# Changing a minibinder against a DUF4440 protein

The target is a DUF4440 domain-containing protein from Bacillales, or possibly one domain of it.

Target sequence: MDNISLKEHLLQLEEELLKPDVRTSPEELSKRLADDFFEFGSSGNIFFKQDCLGEGGIGVRNMTLHDFEIHPLSENVVLTTYRLFDETKMVHTLRSSIWKRVNDLWQMFFHQGTPSSCTHISKEDTNYDG

Starting minibinder: SLEDLMPPARVRDESAEWLRVLEARGSDDEDVRRLGRRHRRAMRRFRRRGPGDRAARRELYRGFEELIDAQPDL

A model of the two together, with the target as the first chain:
């Protein structure tokens, strides 16, 4: 366990939250979310831990994770940033999470999703004929 | 837009699953419960009228977007 990097460990935790078995289990979600977890949704709504713990959890989604980075803020607080591709809507969202470690257990304290209109395909067609 | 990316039958099936999750949550928020009831009606109308009925299709797509917005991004 001590042989994996912090980045690899937090990536594993983020990817576990994408798995159907975790997403549909209030028990598994409750272990991974801090008691005071909250989220600013891309809809503009605010959600709390309780909103994730209903029967059926947070539902199954088909999303892949890209561009994962960690940004340590202190010894026990890390910001993760990444991009999710949602195959249902065929869109990307930018994601940020704040993870806190208490007694060697990392739990998600905060999550924010932001719609992205960019697909990283706009490079050479700008400013070449001006 | 969802209308450009998803045929109505797929929206029906996906939104039915999201509706089940929303209803199982048992929200105390009356606006959330009303959204659930509205989409269930939209699904019944869509089944009755078929995918060629523009109004039924629009109600189905609107309800799906509202269901997505009513749930965490996580």
């Amino acid at each position: 366990m001590d042989n994996i990097s912090l980045k690899e460990h937090l990536l594993q935790l983020e990817e576990e939250l994408l798995k159907p078995d975790v997403r549909t289990s209030p028990e598994e979600l409750s272990k991974r979310l801090a008691d005071d977890f909250f989220e600013f949704g891309s809809s503009g709504n605010i959600f709390f831990k309780q909103d994730c713990l209903g029967e059926g959890g947070i539902g199954v989604r088909n999303m892949t994770l890209h561009d994962f980075e960690i940004h340590p803020l202190s010894e026990n607080v890390v910001l993760t940033t990444y991009r999710l591709f949602d195959e249902t809507k065929m869109v990307h969202t930018l994601r940020s999470s704040i993870w806190k470690r208490v007694n060697d257990l990392w739990q998600m304290f905060f999550h924010q999703g932001t719609p992205s209109s960019c697909t990283h395909i706009s490079k050479e067609d700008t400013n070449y004929d001006g | 837009s969802l209308e450009d990316l998803m045929p109505p039958a797929r929206v029906r099936d996906e939104s039915a699953e999201w509706l089940r999750v929303l209803e199982a949550r048992g929200s105390d928020d009356e606006d959330v419960r009303r959204l659930g009831r509205r989409h269930r009606r939209a699904m019944r109308r869509f089944r009755r009228r078929g995918p060629g009925d523009r109004a039924a299709r629009r109600e189905l797509y609107r309800g799906f977007e509202e269901l997505i917005d009513a749930q965490p991004d996580l």

Every structure and outcome here is a model's prediction, not an experimental result.

## Trial 1: proline 72 to alanine

In which direction does changing the binder's proline 72 to alanine shift predicted affinity? Neither; it is likely about the same.

In the binder's tail, Pro72 rests against the target's Phe47 and Cys52, and its backbone hydrogen-bonds to target Arg61. Alanine gives up Cys52 but keeps the other contacts, which suggests that the proline ring is dispensable. The starting design remains the current lead, on which each trial builds until something beats it.

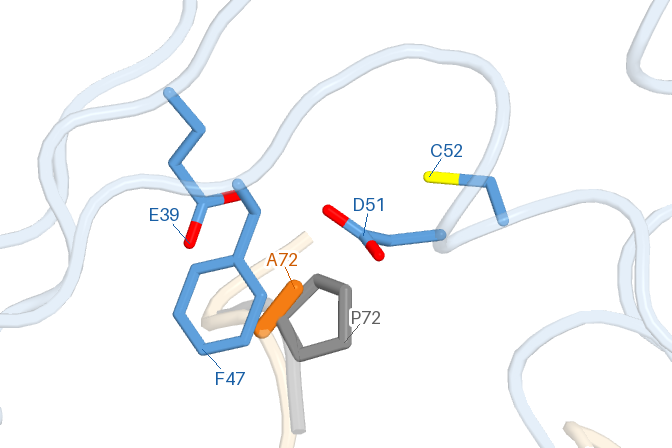
Proline 72 to alanine near target Glu39, Phe47, Asp51 and Cys52, with the old side chain gray, the new one orange and target residues blue. Only one of the repeated predictions is pictured each time, with dashes for its possible hydrogen bonds; the description keeps to bonds found in a majority of the models.

## Trial 2: tryptophan 18 to leucine, aspartate 69 to glutamine

Would changing tryptophan 18 to leucine and aspartate 69 to glutamine improve our hit? No, the model predicts a setback.

Trp18, in the binder's first helix, lies against target Arg61, while the smaller leucine finds no lasting partner. In the third helix, Gln69 keeps the aspartate's backbone hydrogen bonds to target Ser43 and Asn45. Losing the broad aromatic ring is the likelier cause, though the pair cannot be separated.

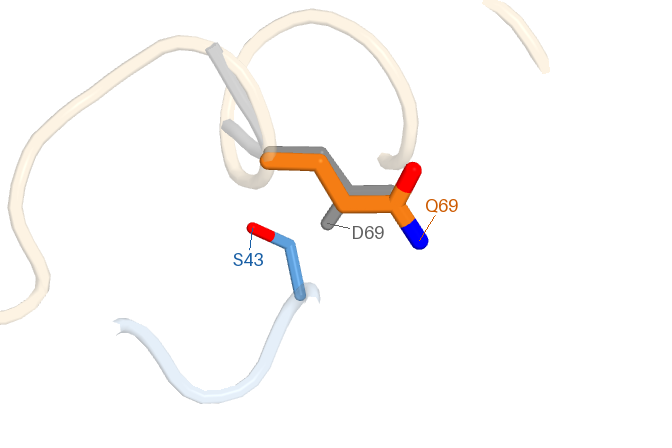
Aspartate 69 to glutamine beside target Ser43.

## Trial 3: glutamate 14 to histidine

If glutamate 14 became histidine, would the binder lose grip? Yes, its modelled grip would loosen.

Glu14, in the first helix, only grazes target Thr88. With histidine, the model cannot place the binder with confidence, so there are no reliable new contacts to explain the decline.

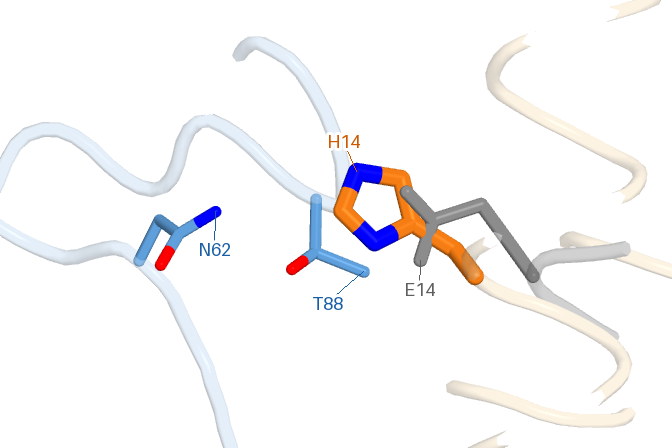
Glutamate 14 to histidine near target Asn62 and Thr88.

## Trial 4: arginine 49 to leucine

Is this binder improved by changing arginine 49 to leucine? It appears so in the prediction, and the variant becomes the current lead.

Neither side chain at this second-helix position holds a contact with the target. Elsewhere, the binder's Trp18 gains packing against target Ile58 and Gly59. The benefit is presumably indirect, perhaps through how the binder's helices settle together.

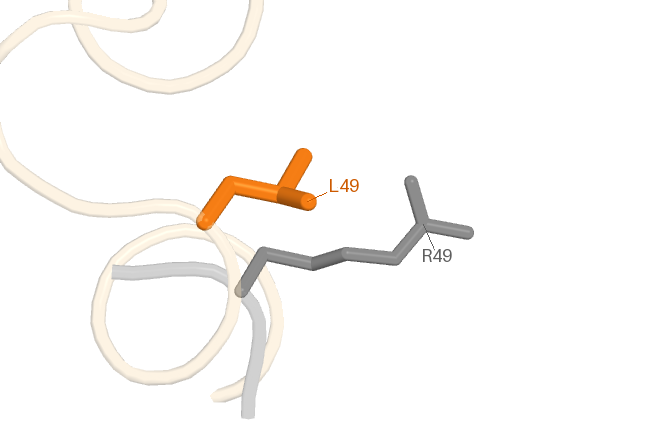
Arginine 49 to leucine, with no target residue close enough to be drawn.

## Trial 5: leucine 74 to threonine

Leucine 74 to threonine: good idea or bad idea for binding? Bad idea; predicted binding drops.

Leu74 ends the binder and nestles among the target's Leu33, Phe37, Ile58, Met108 and His111. Threonine keeps the backbone hydrogen bonds to target Arg23 and Glu39 and adds a side-chain bond to Glu39, but retains only Ile58 from that packing. A polar bond apparently cannot repay leaving a largely hydrophobic pocket underfilled.

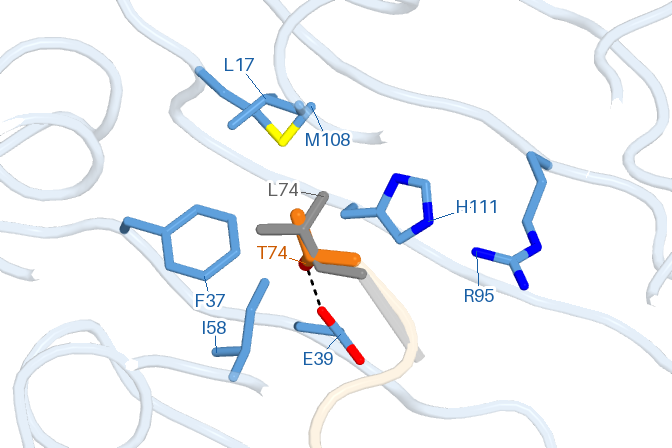
Leucine 74 to threonine among target residues including Phe37, Glu39, Ile58, Met108 and His111.

## Trial 6: proline 72 to isoleucine

Which way does changing proline 72 to isoleucine move affinity? Downward, by the model's estimate.

Isoleucine keeps the proline's contact with target Phe47 and reaches Glu39 and Ile58, but loses the backbone hydrogen bond to Arg61. Alanine preserves that bond and costs nothing evident, so the bulkier, branched side chain may push the tail out of position.

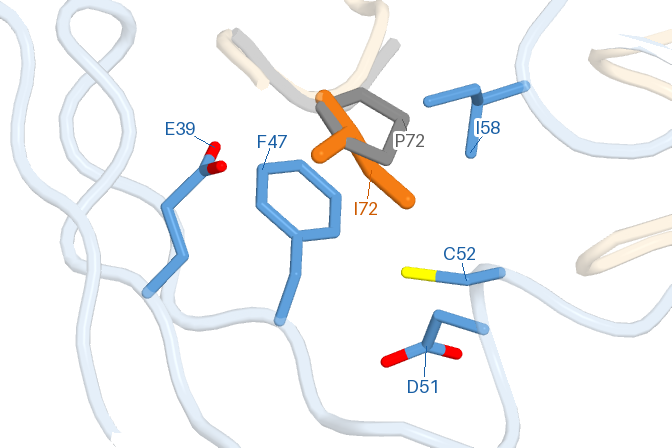
Proline 72 to isoleucine near target Glu39, Phe47, Asp51, Cys52 and Ile58.

## Trial 7: tryptophan 18 to histidine

Would swapping the current lead for the tryptophan 18 to histidine variant be an improvement? No, it is a predicted step back.

Tryptophan spans the target's Ile58, Gly59 and Arg61, whereas histidine reaches only Arg61. Together with the leucine variant, this suggests that covering the target's loop takes a large ring system.

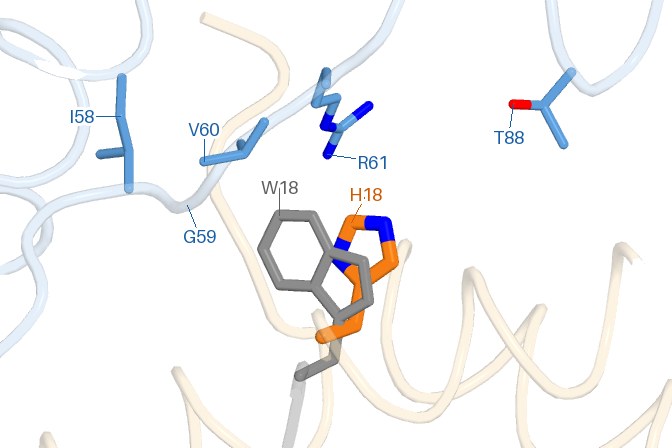
Tryptophan 18 to histidine beside target Ile58, Gly59, Val60, Arg61 and Thr88.

## Trial 8: valine 21 to serine

Would the valine 21 to serine variant lose its hold? Yes, its hold is expected to weaken.

Val21, a helical turn from Trp18, sits on target Gly59, while serine merely brushes Glu55. Trp18 also loses target Ile58 and Gly59, and new contacts nearby do not compensate. Glycine leaves its backbone exposed, and the nonpolar valine and tryptophan probably cover it together.

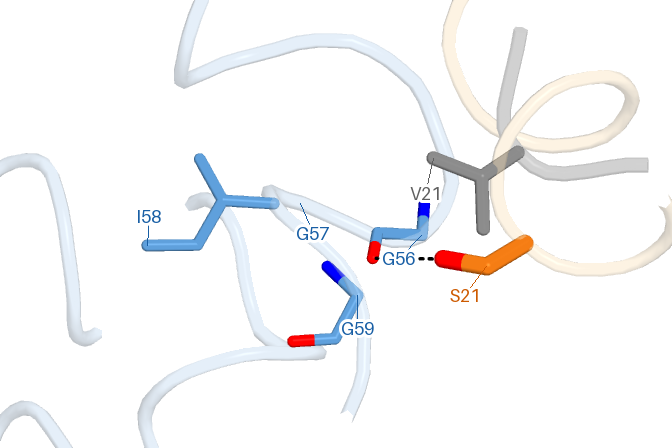
Valine 21 to serine beside target Gly56, Gly57, Ile58 and Gly59.

## Trial 9: arginine 25 to lysine, isoleucine 68 to valine

Does the binder benefit from changing arginine 25 to lysine and isoleucine 68 to valine? It appears not; computed binding worsens.

Arg25, in the first helix, leans on target Asp51. Lysine instead hydrogen-bonds to the backbone of Asp51 and Gly57 and touches Gly54. In the third helix, valine keeps the isoleucine's contact with target Lys89. Trp18 loses target Ile58, so the new bonds may disturb packing along that loop, but neither change can be blamed alone.

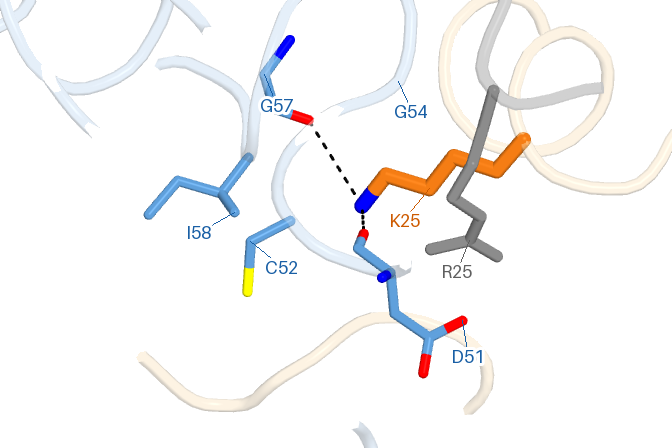
Arginine 25 to lysine near target Asp51, Cys52, Gly54, Gly57 and Ile58.

## Trial 10: phenylalanine 64 to tyrosine

Is phenylalanine 64 to tyrosine a good idea or a bad one? A good one; predicted affinity rises, and tyrosine joins Leu49 in the current lead.

Phe64, in the third helix, touches target Thr88. Tyrosine makes no consistent contact here, and the binder's Leu2 loses target Lys89. A hydroxyl may suit a partly exposed position, but the contacts do not explain the gain.

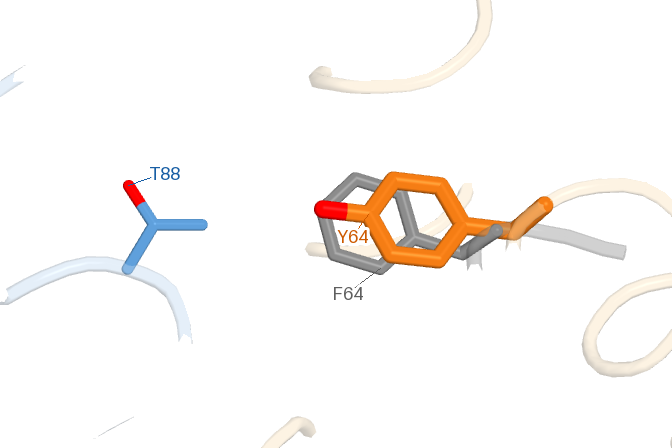
Phenylalanine 64 to tyrosine beside target Thr88.

## Trial 11: alanine 9 to aspartate, isoleucine 68 to valine

Where does affinity go when alanine 9 becomes aspartate and isoleucine 68 becomes valine? Downward; it is predicted to fall.

Position 9, in the first helix, has no stable target contact with either residue. Ile68 skims target Lys89, and valine skims Lys89 and Arg61. Aspartate may suit the helix less well than alanine, but these faint contacts identify no cause.

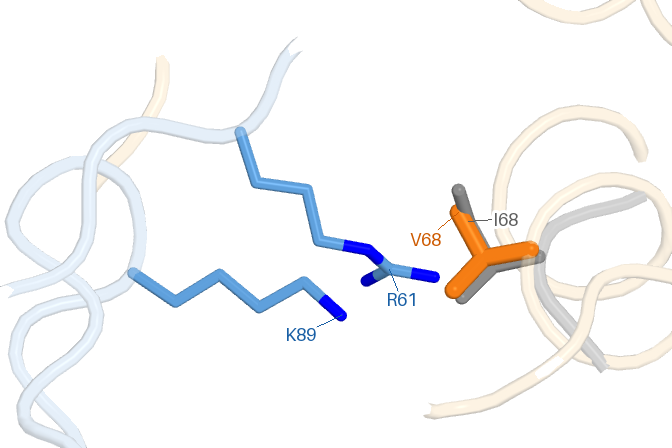
Isoleucine 68 to valine near target Arg61 and Lys89.

## Trial 12: isoleucine 68 to valine, glutamine 71 to methionine

Would changing isoleucine 68 to valine and glutamine 71 to methionine improve our hit? Yes, the model predicts an improvement, and both enter the current lead.

Val68 now sits firmly against target Thr88 and Lys89. In the tail, Gln71 only brushes target Phe47 and Arg61, whereas methionine packs against Ile58, a natural partner for a flexible nonpolar chain. The binder's Leu2, Met6 and Arg10 also engage target Lys89, Met90 and Glu87 respectively, although Trp18 loses Ile58 and Asp69 loses its bond to Ser43. Methionine is a tempting explanation, since the other Val68 pairings fare worse, but neither change is tested alone.

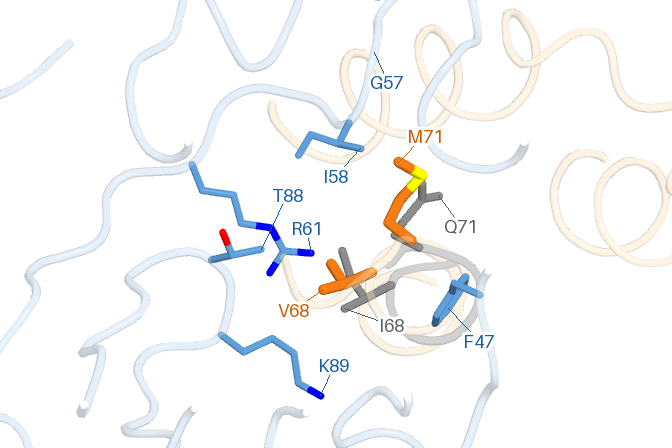
Glutamine 71 to methionine and isoleucine 68 to valine near target Phe47, Ile58, Arg61, Thr88 and Lys89.

## Trial 13: glycine 36 to alanine

Would changing glycine 36 to alanine loosen the binder's grip? No, its predicted grip stays about the same.

Neither residue at this second-helix position engages the target. Alanine generally favors helices, and the binder's Asp69 regains its backbone bond to target Ser43, but no advantage shows and the current lead keeps glycine.

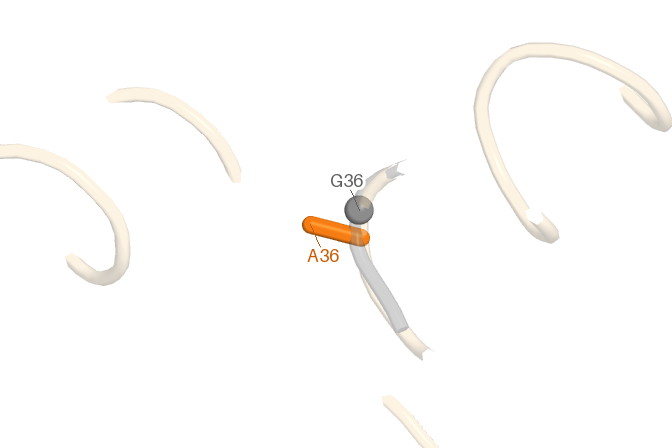
Glycine 36 to alanine, with no target residue near enough to be drawn.

## Trial 14: glycine 63 to serine

Is the binder better with glycine 63 changed to serine? It appears not; modelled binding weakens.

Neither residue at this third-helix position contacts the target steadily. The binder's Arg10 gains a salt bridge with target Glu87, but Val21 loses Gly59 and Met71 loses Ile58. Even a small added side chain may shift the helices enough to spoil packing on that loop.

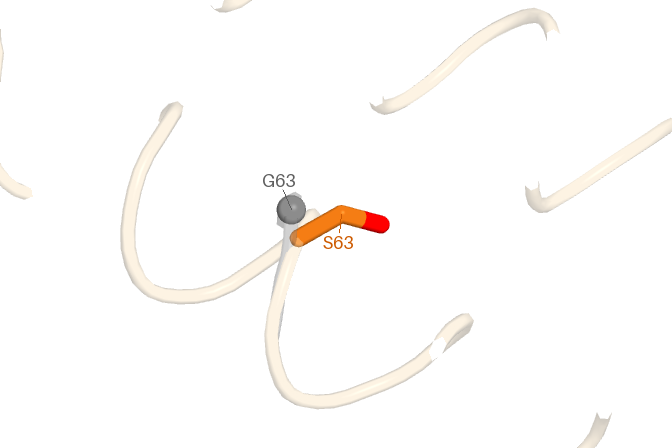
Glycine 63 to serine, with no target residue close enough to be drawn.

## Trial 15: alanine 24 to valine

Alanine 24 to valine: good or bad for binding? Bad; predicted binding drops sharply.

Ala24, in the first helix, lightly touches target Gly54, Glu55 and Gly56. Valine presses on Glu55, while the binder's distant Val68 loses target Thr88. There is probably too little room for a branched side chain, which also suits a helix less well.

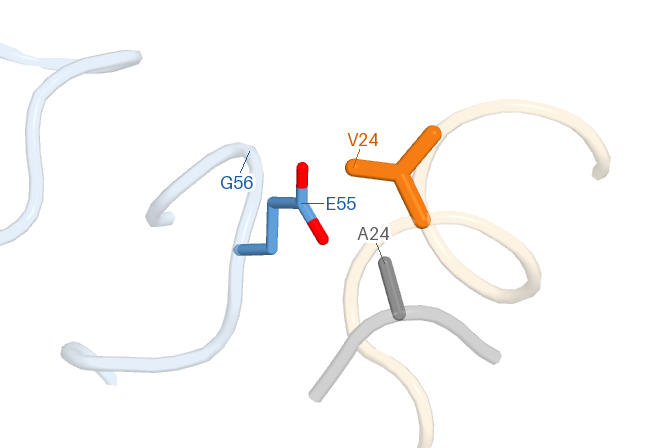
Alanine 24 to valine beside target Glu55 and Gly56.

## Trial 16: leucine 5 to valine

In which direction does leucine 5 to valine shift affinity? Neither; the prediction is essentially unchanged.

In the binder's opening loop, both side chains rest on target Met90. Either nonpolar residue seems sufficient, and the current lead keeps leucine.

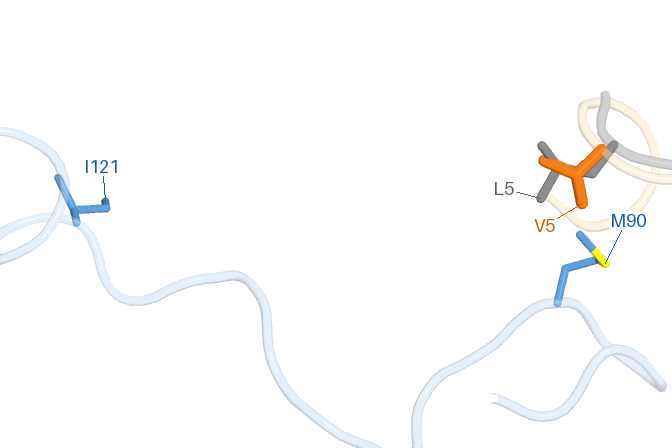
Leucine 5 to valine near target Met90 and Ile121.

## Trial 17: alanine 70 to lysine

Would the alanine 70 to lysine variant improve on the current lead? No, it is a computed setback.

At the end of the third helix, both residues only graze target Phe47. The binder's Arg25 gains a hydrogen bond to the backbone of target Asp51, so the contacts leave the decline unexplained.

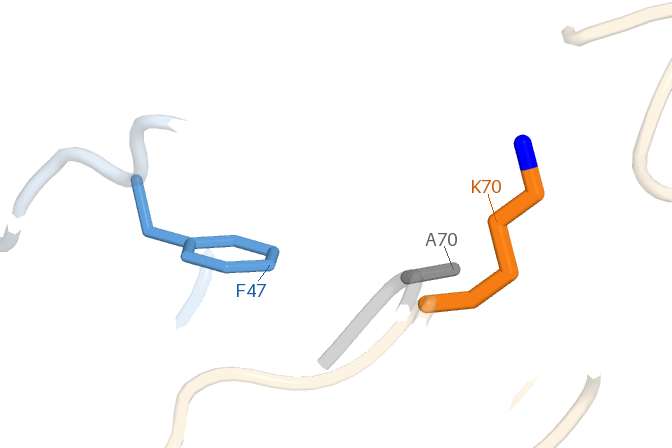
Alanine 70 to lysine beside target Phe47.

## Trial 18: glutamate 14 to threonine

If glutamate 14 became threonine, would the binder's hold slacken? Yes, the model expects it to.

Threonine loses the glutamate's faint touch on target Thr88. Since histidine also fares worse, glutamate's charge or its support of the helix may matter more than that contact.

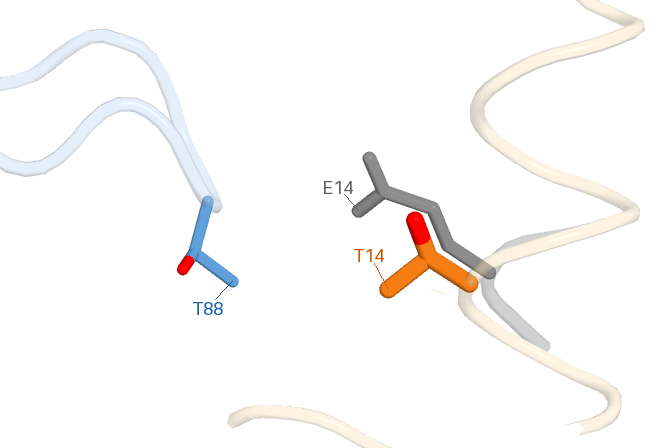
Glutamate 14 to threonine near target Thr88.

## What this target wants from a binder

The best design comes from trial 12 and carries Leu49, Tyr64, Val68 and Met71. It is predicted to bind far better than the start, with a confidently modelled interface in which Tyr64 now touches target Thr88 and hydrogen-bonds to its backbone.

Its sequence: SLEDLMPPARVRDESAEWLRVLEARGSDDEDVRRLGRRHRRAMRRFRRLGPGDRAARRELYRGYEELVDAMPDL

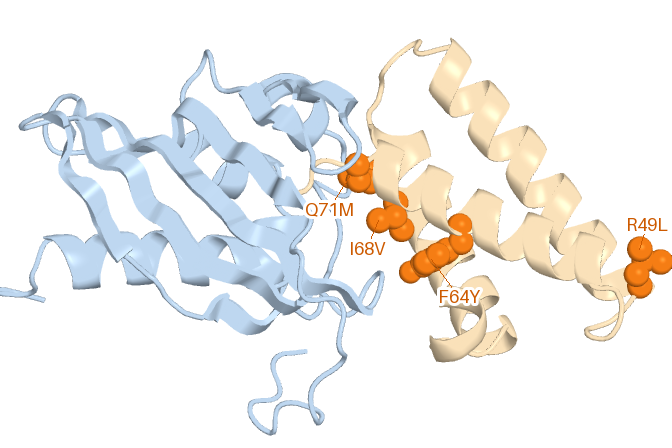
The whole final complex, with the target pale blue, the binder pale orange and the side chains that differ from the start as orange spheres.

The predictions favor a tail anchored by leucine at 74, filling the pocket around target Phe37 and Met108. Beside it, the binder's Asp73, never varied, hydrogen-bonds to target Glu39, Ser42 and Arg95. Position 72 does best with proline or alanine, which preserve the backbone bond to target Arg61.

Along the target's glycine-rich loop, they favor a large aromatic at binder position 18, nonpolar valine at 21, small alanine at 24 and, as a pair with Val68, methionine at 71. The target's stretch from Glu87 to Met90 is met by Arg10, Tyr64, Val68 and nonpolar residues at 2, 5 and 6. Leu49, Gly63, Glu14 and Ala70 are also preferred, despite little or no direct contact.

The predictions disfavor branched bulk at 24 or 72 and smaller or more polar side chains at 18, 21 or 74, even when the replacement makes a new contact.